The target was a Rab-GAP TBC domain-containing protein from Rhodosorus marinus, or possibly one domain of it, with the sequence: MGDFYVMKMSQVRVYLNVHSYLLQAEIPDVYYHFKRHKVNPDLYMVNWVMSLFSKTTPLELTCRLWDVLLLDGDVGIFRIALGLIKHIAKVFTRCNQDECLHLLTKYPMYENNDEVIASVRSVSLSKRKFNKVVSKCKSEMRKGETVS

The starting binder was a 125-residue nanobody: QVQLVESGGGSVQAGGSLRLSCAASGYTDSILVMGWFRQAPGKEREGVAALRTLSGETYYADSVKGRFTVSLDNAKNTVYLQMNSLKPEDTALYYCAALRQPPEYFLGPEEYDYWGQGTQVTVSA

This is the structural model for those sequences.
Amino acid sequence: MGDFYVMKMSQVRVYLNVHSYLLQAEIPDVYYHFKRHKVNPDLYMVNWVMSLFSKTTPLELTCRLWDVLLLDGDVGIFRIALGLIKHIAKVFTRCNQDECLHLLTKYPMYENNDEVIASVRSVSLSKRKFNKVVSKCKSEMRKGETVS
Amino acid sequence: QVQLVESGGGSVQAGGSLRLSCAASGYTDSILVMGWFRQAPGKEREGVAALRTLSGETYYADSVKGRFTVSLDNAKNTVYLQMNSLKPEDTALYYCAALRQPPEYFLGPEEYDYWGQGTQVTVSA
Repeated sequence: MGDFYVMKMSQVRVYLNVHSYLLQAEIPDVYYHFKRHKVNPDLYMVNWVMSLFSKTTPLELTCRLWDVLLLDGDVGIFRIALGLIKHIAKVFTRCNQDECLHLLTKYPMYENNDEVIASVRSVSLSKRKFNKVVSKCKSEMRKGETVS
Repeated sequence: QVQLVESGGGSVQAGGSLRLSCAASGYTDSILVMGWFRQAPGKEREGVAALRTLSGETYYADSVKGRFTVSLDNAKNTVYLQMNSLKPEDTALYYCAALRQPPEYFLGPEEYDYWGQGTQVTVSA
């Protein structure tokens, strides 16, 4: 949590790239759709993390997501982000850029919060896997910086 | 919830024009699609026109292309259906409908969650 508030732009980009990598692995159809429609993680992930999803999701859902954060720790943020996207994945593939961003900033008011939480829980993301992806993304960014 | 109220229906001779309005109220900022549907006596409800509220992209049934125009006034949360060159077969009860997400088929009535009460359009020969 604190790392987002005090870290350099390059460190923020590492975590945005981690999200992209995990999105491609977990929900490839949405990953490619977002790329086609220029829905980059920097357009939604920073706000999600800074507010802990509280400005994006309805209050009742937000409270249940915070219970997940208490149990999962720092990796829980990435699990929640993937789970929110996964739950409405088919909807995203029918959306243009503006509609994707609308749903990412005002998460649909579905009365079935149990299904959203189940989607979050279905994301297979251990602390070990998360750390490996972070290391991979840091290595790839250092190569890009030396080229440019 | 979303509430939809149609107006502008009436009687007109063939070749005439009418403009239907549908005012949306309630939680309207999450509506991503609005559409017009119609049902003639003894027939199934069919899609007429629809639009994506954020981009303005429009969809029309082949039977009304070139004659009908759907449009949106964002400031008033009102969708319009301009109907020109009206024919007797356009006679029907016209409904406004809305969705919070794009459907697979924009003119499919089974896709829509919110419906108005309808406004009658009658076109005489």

The site lay between target Lys90 and Glu111, spanning helical segments and adjoining loops. From the binder's CDR1, Asp29 formed a salt bridge with target Lys106, and Leu32 rested against Glu99, His102 and Leu103. In CDR2, Arg52 paired with target Glu99, while Leu54 lay across Asp98, Glu99 and His102. In CDR3, Gln101 touched target Val91, and Pro102 met Arg94, Cys95 and Glu99.

All structures and outcomes here were computed, and none was measured in an experiment. Numbering is sequential along each chain and follows no antibody scheme. Each round made replacements in the binder and compared the result with the parent sequence, the best design up to that point.

Round 1 changed Pro103 to Gly in CDR3, which was predicted to destabilize the complex severely. The proline had only grazed target Arg94, yet the variant had no reliable binding pose. Proline restricts the backbone and glycine frees it, so the loop may have lost its shape.

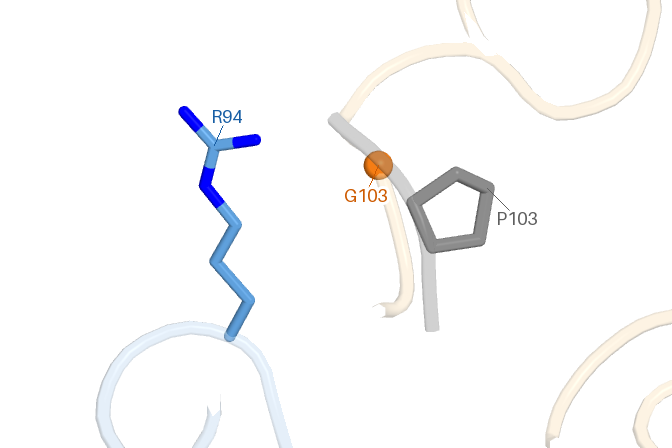
Binder Pro103 to Gly near target Arg94, with the old side chain in gray, the new in orange and target residues in blue. Throughout, dashed lines are the polar contacts of just the one model drawn; the text follows the consensus of the predictions, so the two can differ.

Round 2 combined Arg52 to Asn with Ser55 to Gly in CDR2. A large destabilization was predicted, and no dependable pose emerged. Neutral asparagine could not reproduce the arginine's salt bridge to target Glu99, while the serine had only brushed Asn96. The lost charge was a plausible cause, but the replacements were not separated.

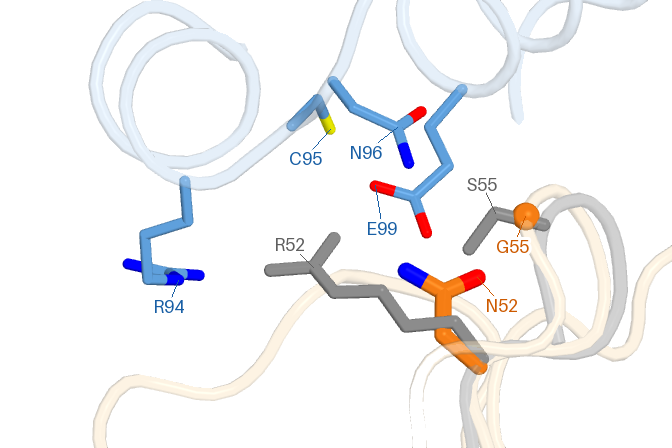
Arg52 to Asn and Ser55 to Gly, overlaid on the earlier pose beside target Asn96 and Glu99.

In round 3, Leu54 to Ile was predicted to stabilize the complex. Isoleucine covered the same target residues, Asp98, Glu99 and His102, but branches closer to the backbone and may have fitted the helix better. Elsewhere, binder Tyr27 gained contact with target Met109 and Glu111, and binder Asp29 packed against Lys106, while binder Leu32 left His102 and Leu103. This variant became the parent sequence.

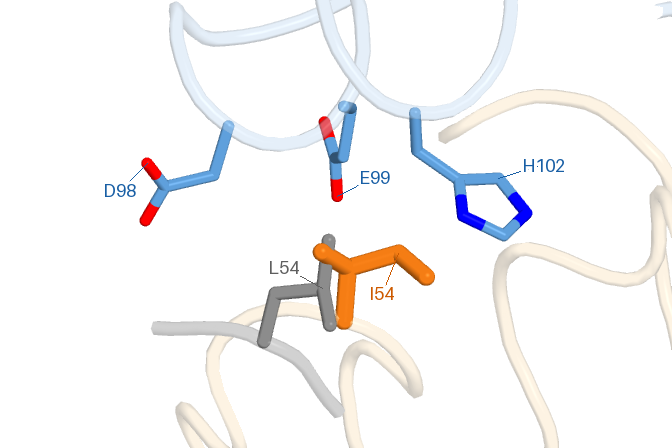
Leu54 to Ile against target Asp98, Glu99 and His102.

Round 4 introduced Tyr27 to Asp and Asp29 to Phe in CDR1, a pair predicted to destabilize the complex. The tyrosine had spanned target Met109, Tyr110 and Glu111, whereas aspartate reached only Met109. Phe29 lay against target Lys106 but could form no salt bridge. New hydrogen bonds from binder Asp27 and Arg100 to the Met109 backbone apparently did not compensate.

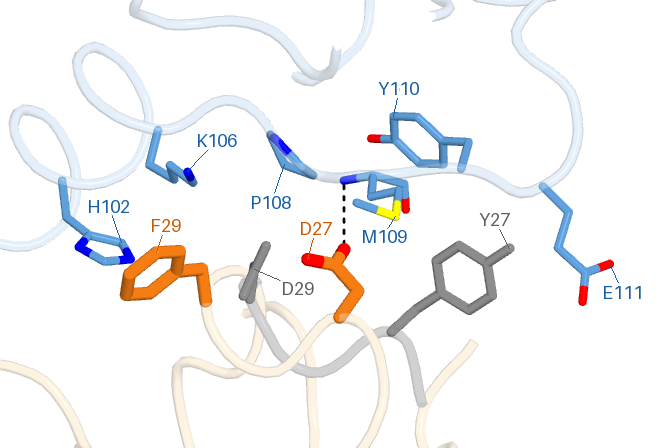
Tyr27 to Asp and Asp29 to Phe beside target Lys106, Met109, Tyr110 and Glu111.

Arg52 to Gly, in round 5, was predicted to destabilize the complex. The salt bridge to target Glu99 disappeared, and glycine made no lasting contact in its place. Made alone, this replacement supported the value of a long, positive side chain opposite the glutamate.

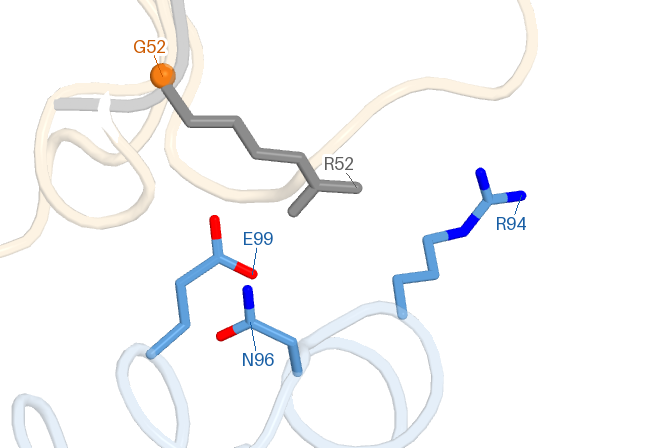
Arg52 to Gly near target Arg94, Asn96 and Glu99.

Round 6 changed Ser30 to Gly in CDR1, and the prediction was a more stable complex. Serine had pressed on target Pro108, which glycine scarcely reached. Binder Leu32 regained target Leu103, while binder Asp29 gave up a backbone hydrogen bond to His102 and its packing on Lys106, keeping the salt bridge. Glycine may have let the loop settle more comfortably. Gly30 joined Ile54 in the parent sequence.

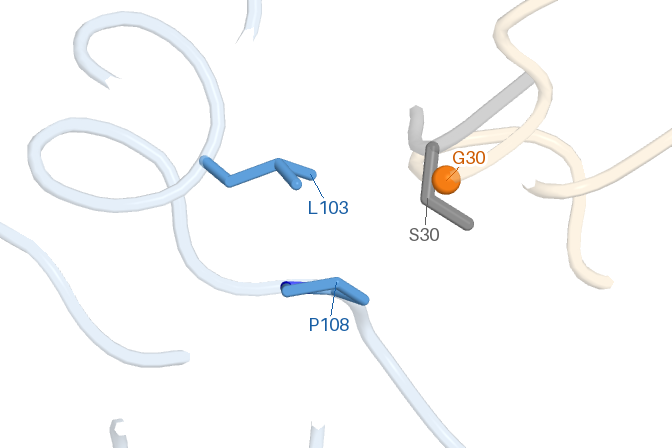
Ser30 to Gly near target Leu103 and Pro108.

Round 7 paired Gly30 to Ser with Phe106 to Tyr in CDR3, and was predicted to destabilize the complex greatly. Serine again met target Pro108, and binder Asp29 recovered its bond to His102, but binder Tyr27 lost Tyr110. Neither aromatic residue at binder position 106 held steady contact with the target. Reversing round 6 probably contributed, though the contacts did not explain so large a loss.

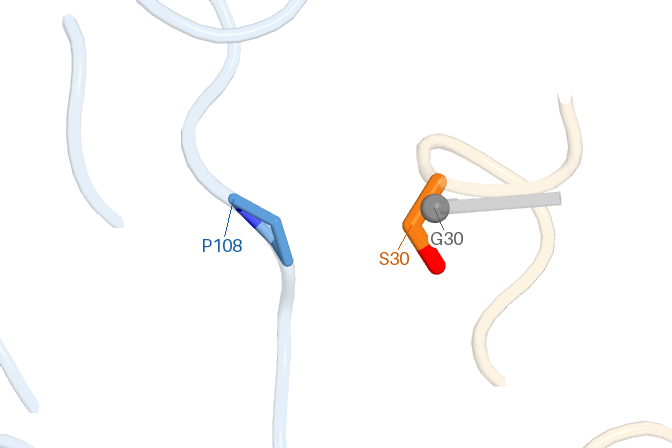
Gly30 to Ser beside target Pro108.

For round 8, Asp29 to Ile and Pro102 to Leu, the prediction was strong destabilization, with no trustworthy pose. Isoleucine could not replace the aspartate's salt bridge to target Lys106, and leucine altered the residue seated on target Arg94 and Cys95. Either change, or both, could have been responsible.

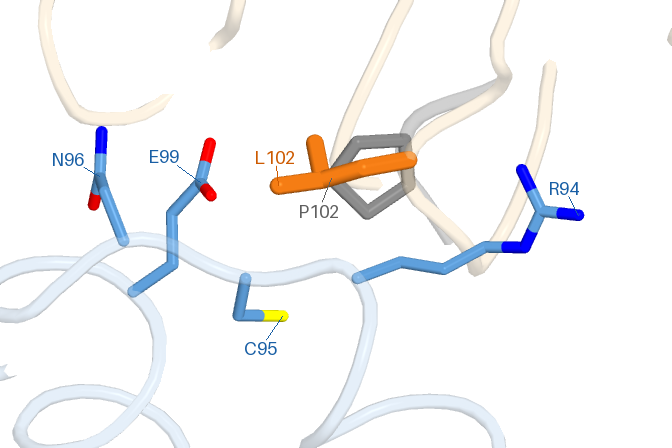
Pro102 to Leu, overlaid on the earlier pose near target Arg94 and Cys95.

Round 9 made Tyr27 to Asp alone. It was predicted to destabilize the complex sharply. Aspartate kept target Met109 but lost Tyr110 and Glu111, although binder Gln1 now touched the latter. A small carboxylate probably covered this surface poorly, and may also have been repelled by the glutamate.

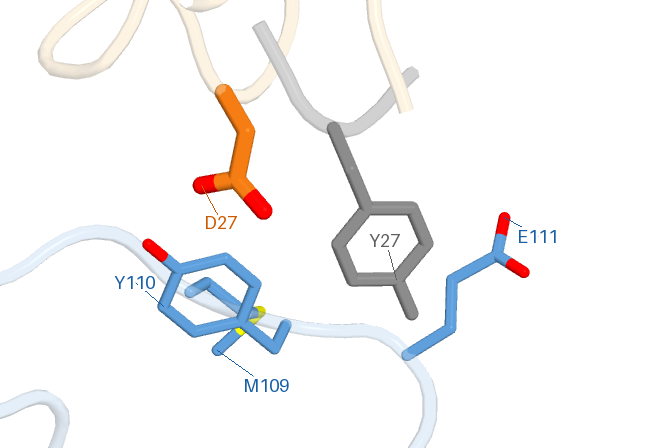
Tyr27 to Asp against target Met109, Tyr110 and Glu111.

In round 10, Gly30 to Ser with Pro103 to Ser gave a complex predicted to be less stable. Ser30 returned to target Pro108, and Ser103, like the proline, only skimmed Arg94. Binder Asp29 traded its Lys106 salt bridge for a hydrogen bond to the Met109 backbone, and binder Leu32 lost target Leu103. Restoring Ser30 could have explained the decline, leaving the effect of Ser103 uncertain.

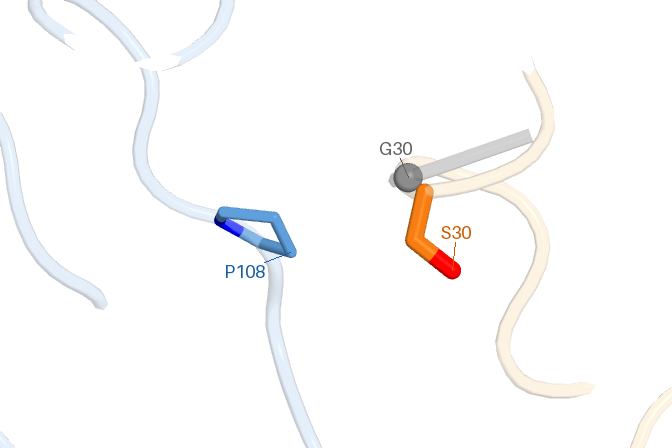
Gly30 to Ser next to target Pro108.

Round 11 changed Asp29 to Glu and Ile54 to Phe, which together were predicted to destabilize the complex substantially. Glutamate preserved the salt bridge to target Lys106 but lost Met109. Phenylalanine kept target Asp98 and His102 but lost Glu99. Both larger side chains may have fitted poorly, and retaining the charge pair was not enough.

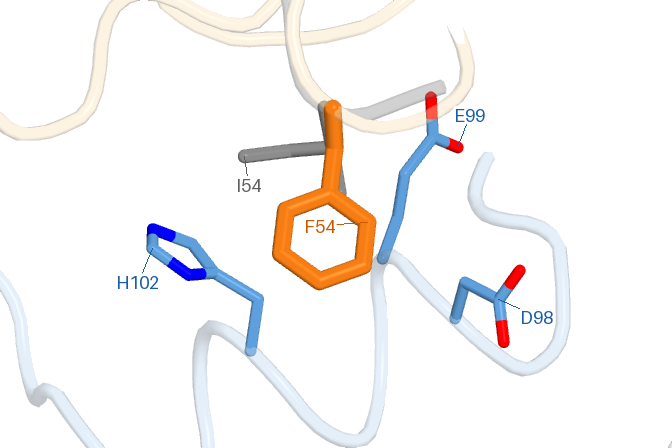
Ile54 to Phe against target Asp98, Glu99 and His102.

Ile54 to Val, in round 12, left the predicted stability essentially unchanged. Valine still reached target Asp98, Glu99 and His102. It shares isoleucine's branching at the beta carbon, which suggested that this shape mattered more than length. The parent sequence kept Ile54.

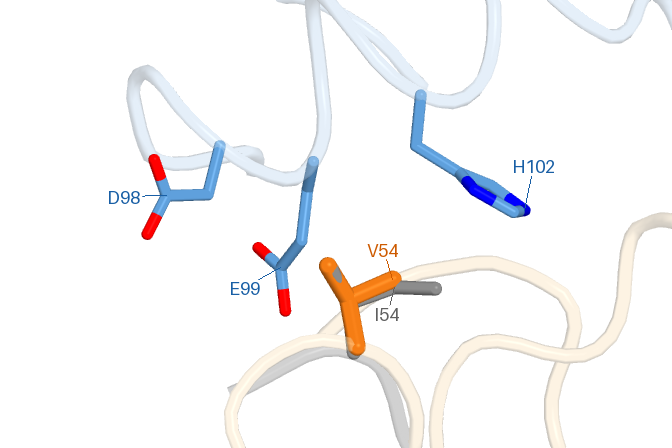
Ile54 to Val against target Asp98, Glu99 and His102.

Round 13 changed Gln101 to Trp in CDR3 and was predicted to destabilize the complex. The large ring touched target Val91 and Arg94, just as glutamine had, while binder Asp29 lost its salt bridge to Lys106. The added bulk found no new partner and may have shifted the binder.

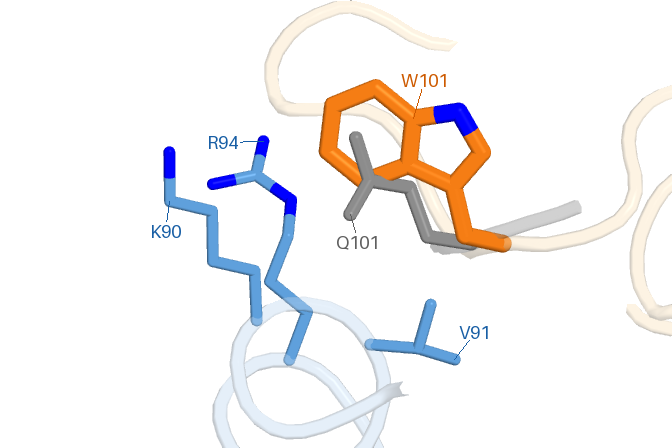
Gln101 to Trp beside target Lys90, Val91 and Arg94.

Leu32 to Glu and Pro102 to Ser followed in round 14. The pair was predicted to destabilize the complex heavily, and no pose could be assigned with confidence. Leucine had rested on target Leu103, and proline on Arg94 and Cys95. Both nonpolar side chains became polar, and the new negative charge probably lay near target Glu99, but their separate costs were unknown.

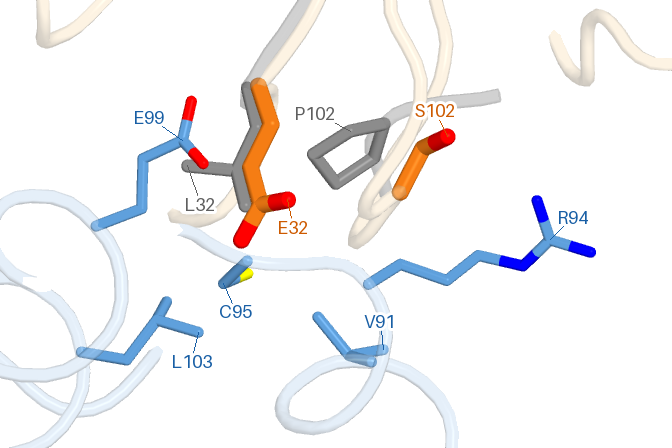
Leu32 to Glu and Pro102 to Ser, overlaid on the earlier pose near target Arg94, Cys95, Glu99 and Leu103.

Round 15 brought together Asp29 to Asn and Gln101 to Thr, which were predicted to stabilize the complex. Asparagine gave up the salt bridge but lay against target Lys106 and Met109. It hydrogen-bonded to the backbone of Tyr107, and its own backbone bonded with that of Met109. Unlike a carboxylate, an amide can donate hydrogen bonds, which may have suited this loop. Thr101 retained target Val91 and Arg94, while binder Arg100 gained a bond to the Met109 backbone and contact with Tyr110. Neither replacement could be credited alone, and both entered the parent sequence.

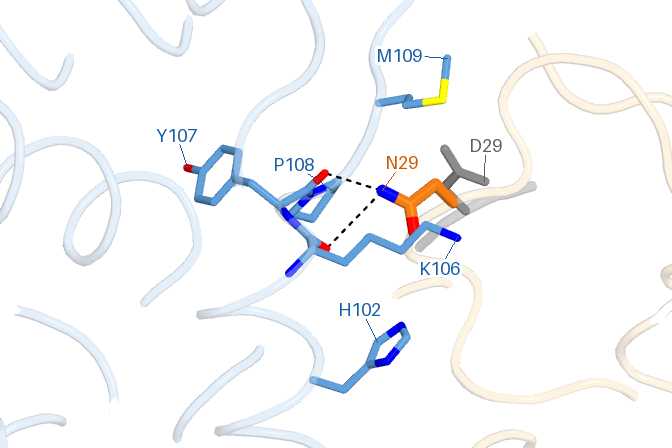
Asp29 to Asn beside target Lys106, Tyr107, Pro108 and Met109.

In round 16, Tyr27 to His with Glu104 to Val was predicted to destabilize the complex. Histidine still spanned target Met109, Tyr110 and Glu111, and CDR3 position 104 remained at the fringe of Arg94. The contacts therefore did not explain the result, though a smaller ring or a lost charge might have mattered.

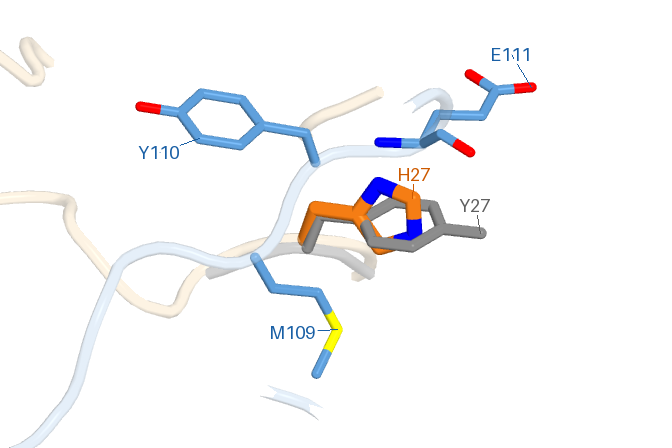
Tyr27 to His against target Met109, Tyr110 and Glu111.

Round 17 made Asn29 to Asp and Leu32 to Asp. Severe destabilization was predicted, with no reliable pose. The amide that had bonded to target Tyr107 was gone, as was the leucine facing Leu103. Because earlier parent sequences had held a pose with Asp29, suspicion fell mainly on the charge at position 32, although it was never tested alone.

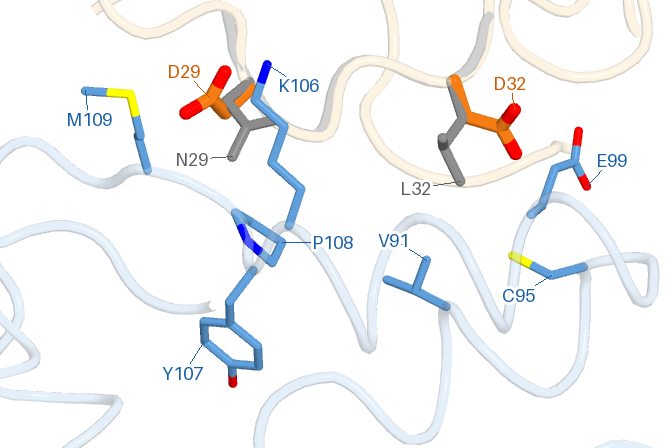
Asn29 to Asp and Leu32 to Asp, overlaid on the earlier pose near target Glu99, Lys106, Tyr107 and Met109.

Round 18 changed Pro102 to Ile, with no appreciable effect on predicted stability. Isoleucine kept target Arg94 and Cys95, reached Glu99 and made a backbone hydrogen bond to Arg94. Binder Asn29 gained Pro108 but lost its bond to Tyr107, and binder Thr101 left Arg94. Gains and losses seemed to cancel, so proline appeared replaceable here, though the parent sequence retained it.

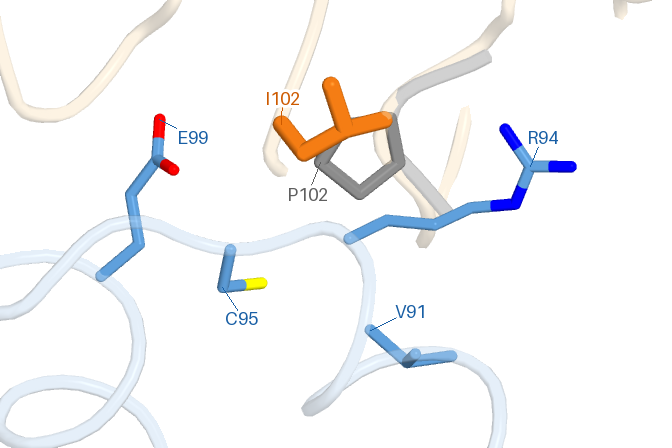
Pro102 to Ile near target Val91, Arg94, Cys95 and Glu99.

The best design was that of round 15, carrying Asp29 to Asn, Ser30 to Gly, Leu54 to Ile and Gln101 to Thr. It was predicted to form a far more stable complex than the starting nanobody, with a confidently modelled interface. Its sequence was: QVQLVESGGGSVQAGGSLRLSCAASGYTNGILVMGWFRQAPGKEREGVAALRTISGETYYADSVKGRFTVSLDNAKNTVYLQMNSLKPEDTALYYCAALRTPPEYFLGPEEYDYWGQGTQVTVSA

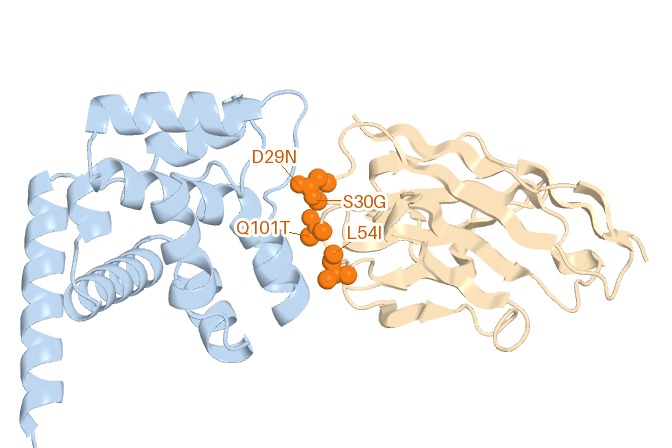
The whole final complex, with the target in pale blue, the binder in pale orange and side chains that differ from the start as orange spheres.

Along the target loop from Lys106 to Glu111, the predictions favored tyrosine at binder position 27, covering Met109, Tyr110 and Glu111, and glycine at 30, beside Pro108. In the best design, binder Asn29 and Arg100 also hydrogen-bonded to this loop's backbone, making a salt bridge to Lys106 dispensable.

On the helical part of the site, they favored arginine at binder position 52 opposite Glu99, and isoleucine or valine at 54 across Asp98, Glu99 and His102. Binder Leu32 supplied a nonpolar partner for target Leu103. Near target Val91, Arg94 and Cys95, the favored CDR3 had threonine at 101, adopted together with Asn29, and proline or isoleucine at 102.

The predictions argued against aspartate at binder position 27, removal of Arg52, tryptophan at 101 and glycine at 103. Acidic residues at 32 and phenylalanine at 54 also looked best avoided, though these were seen only alongside other replacements.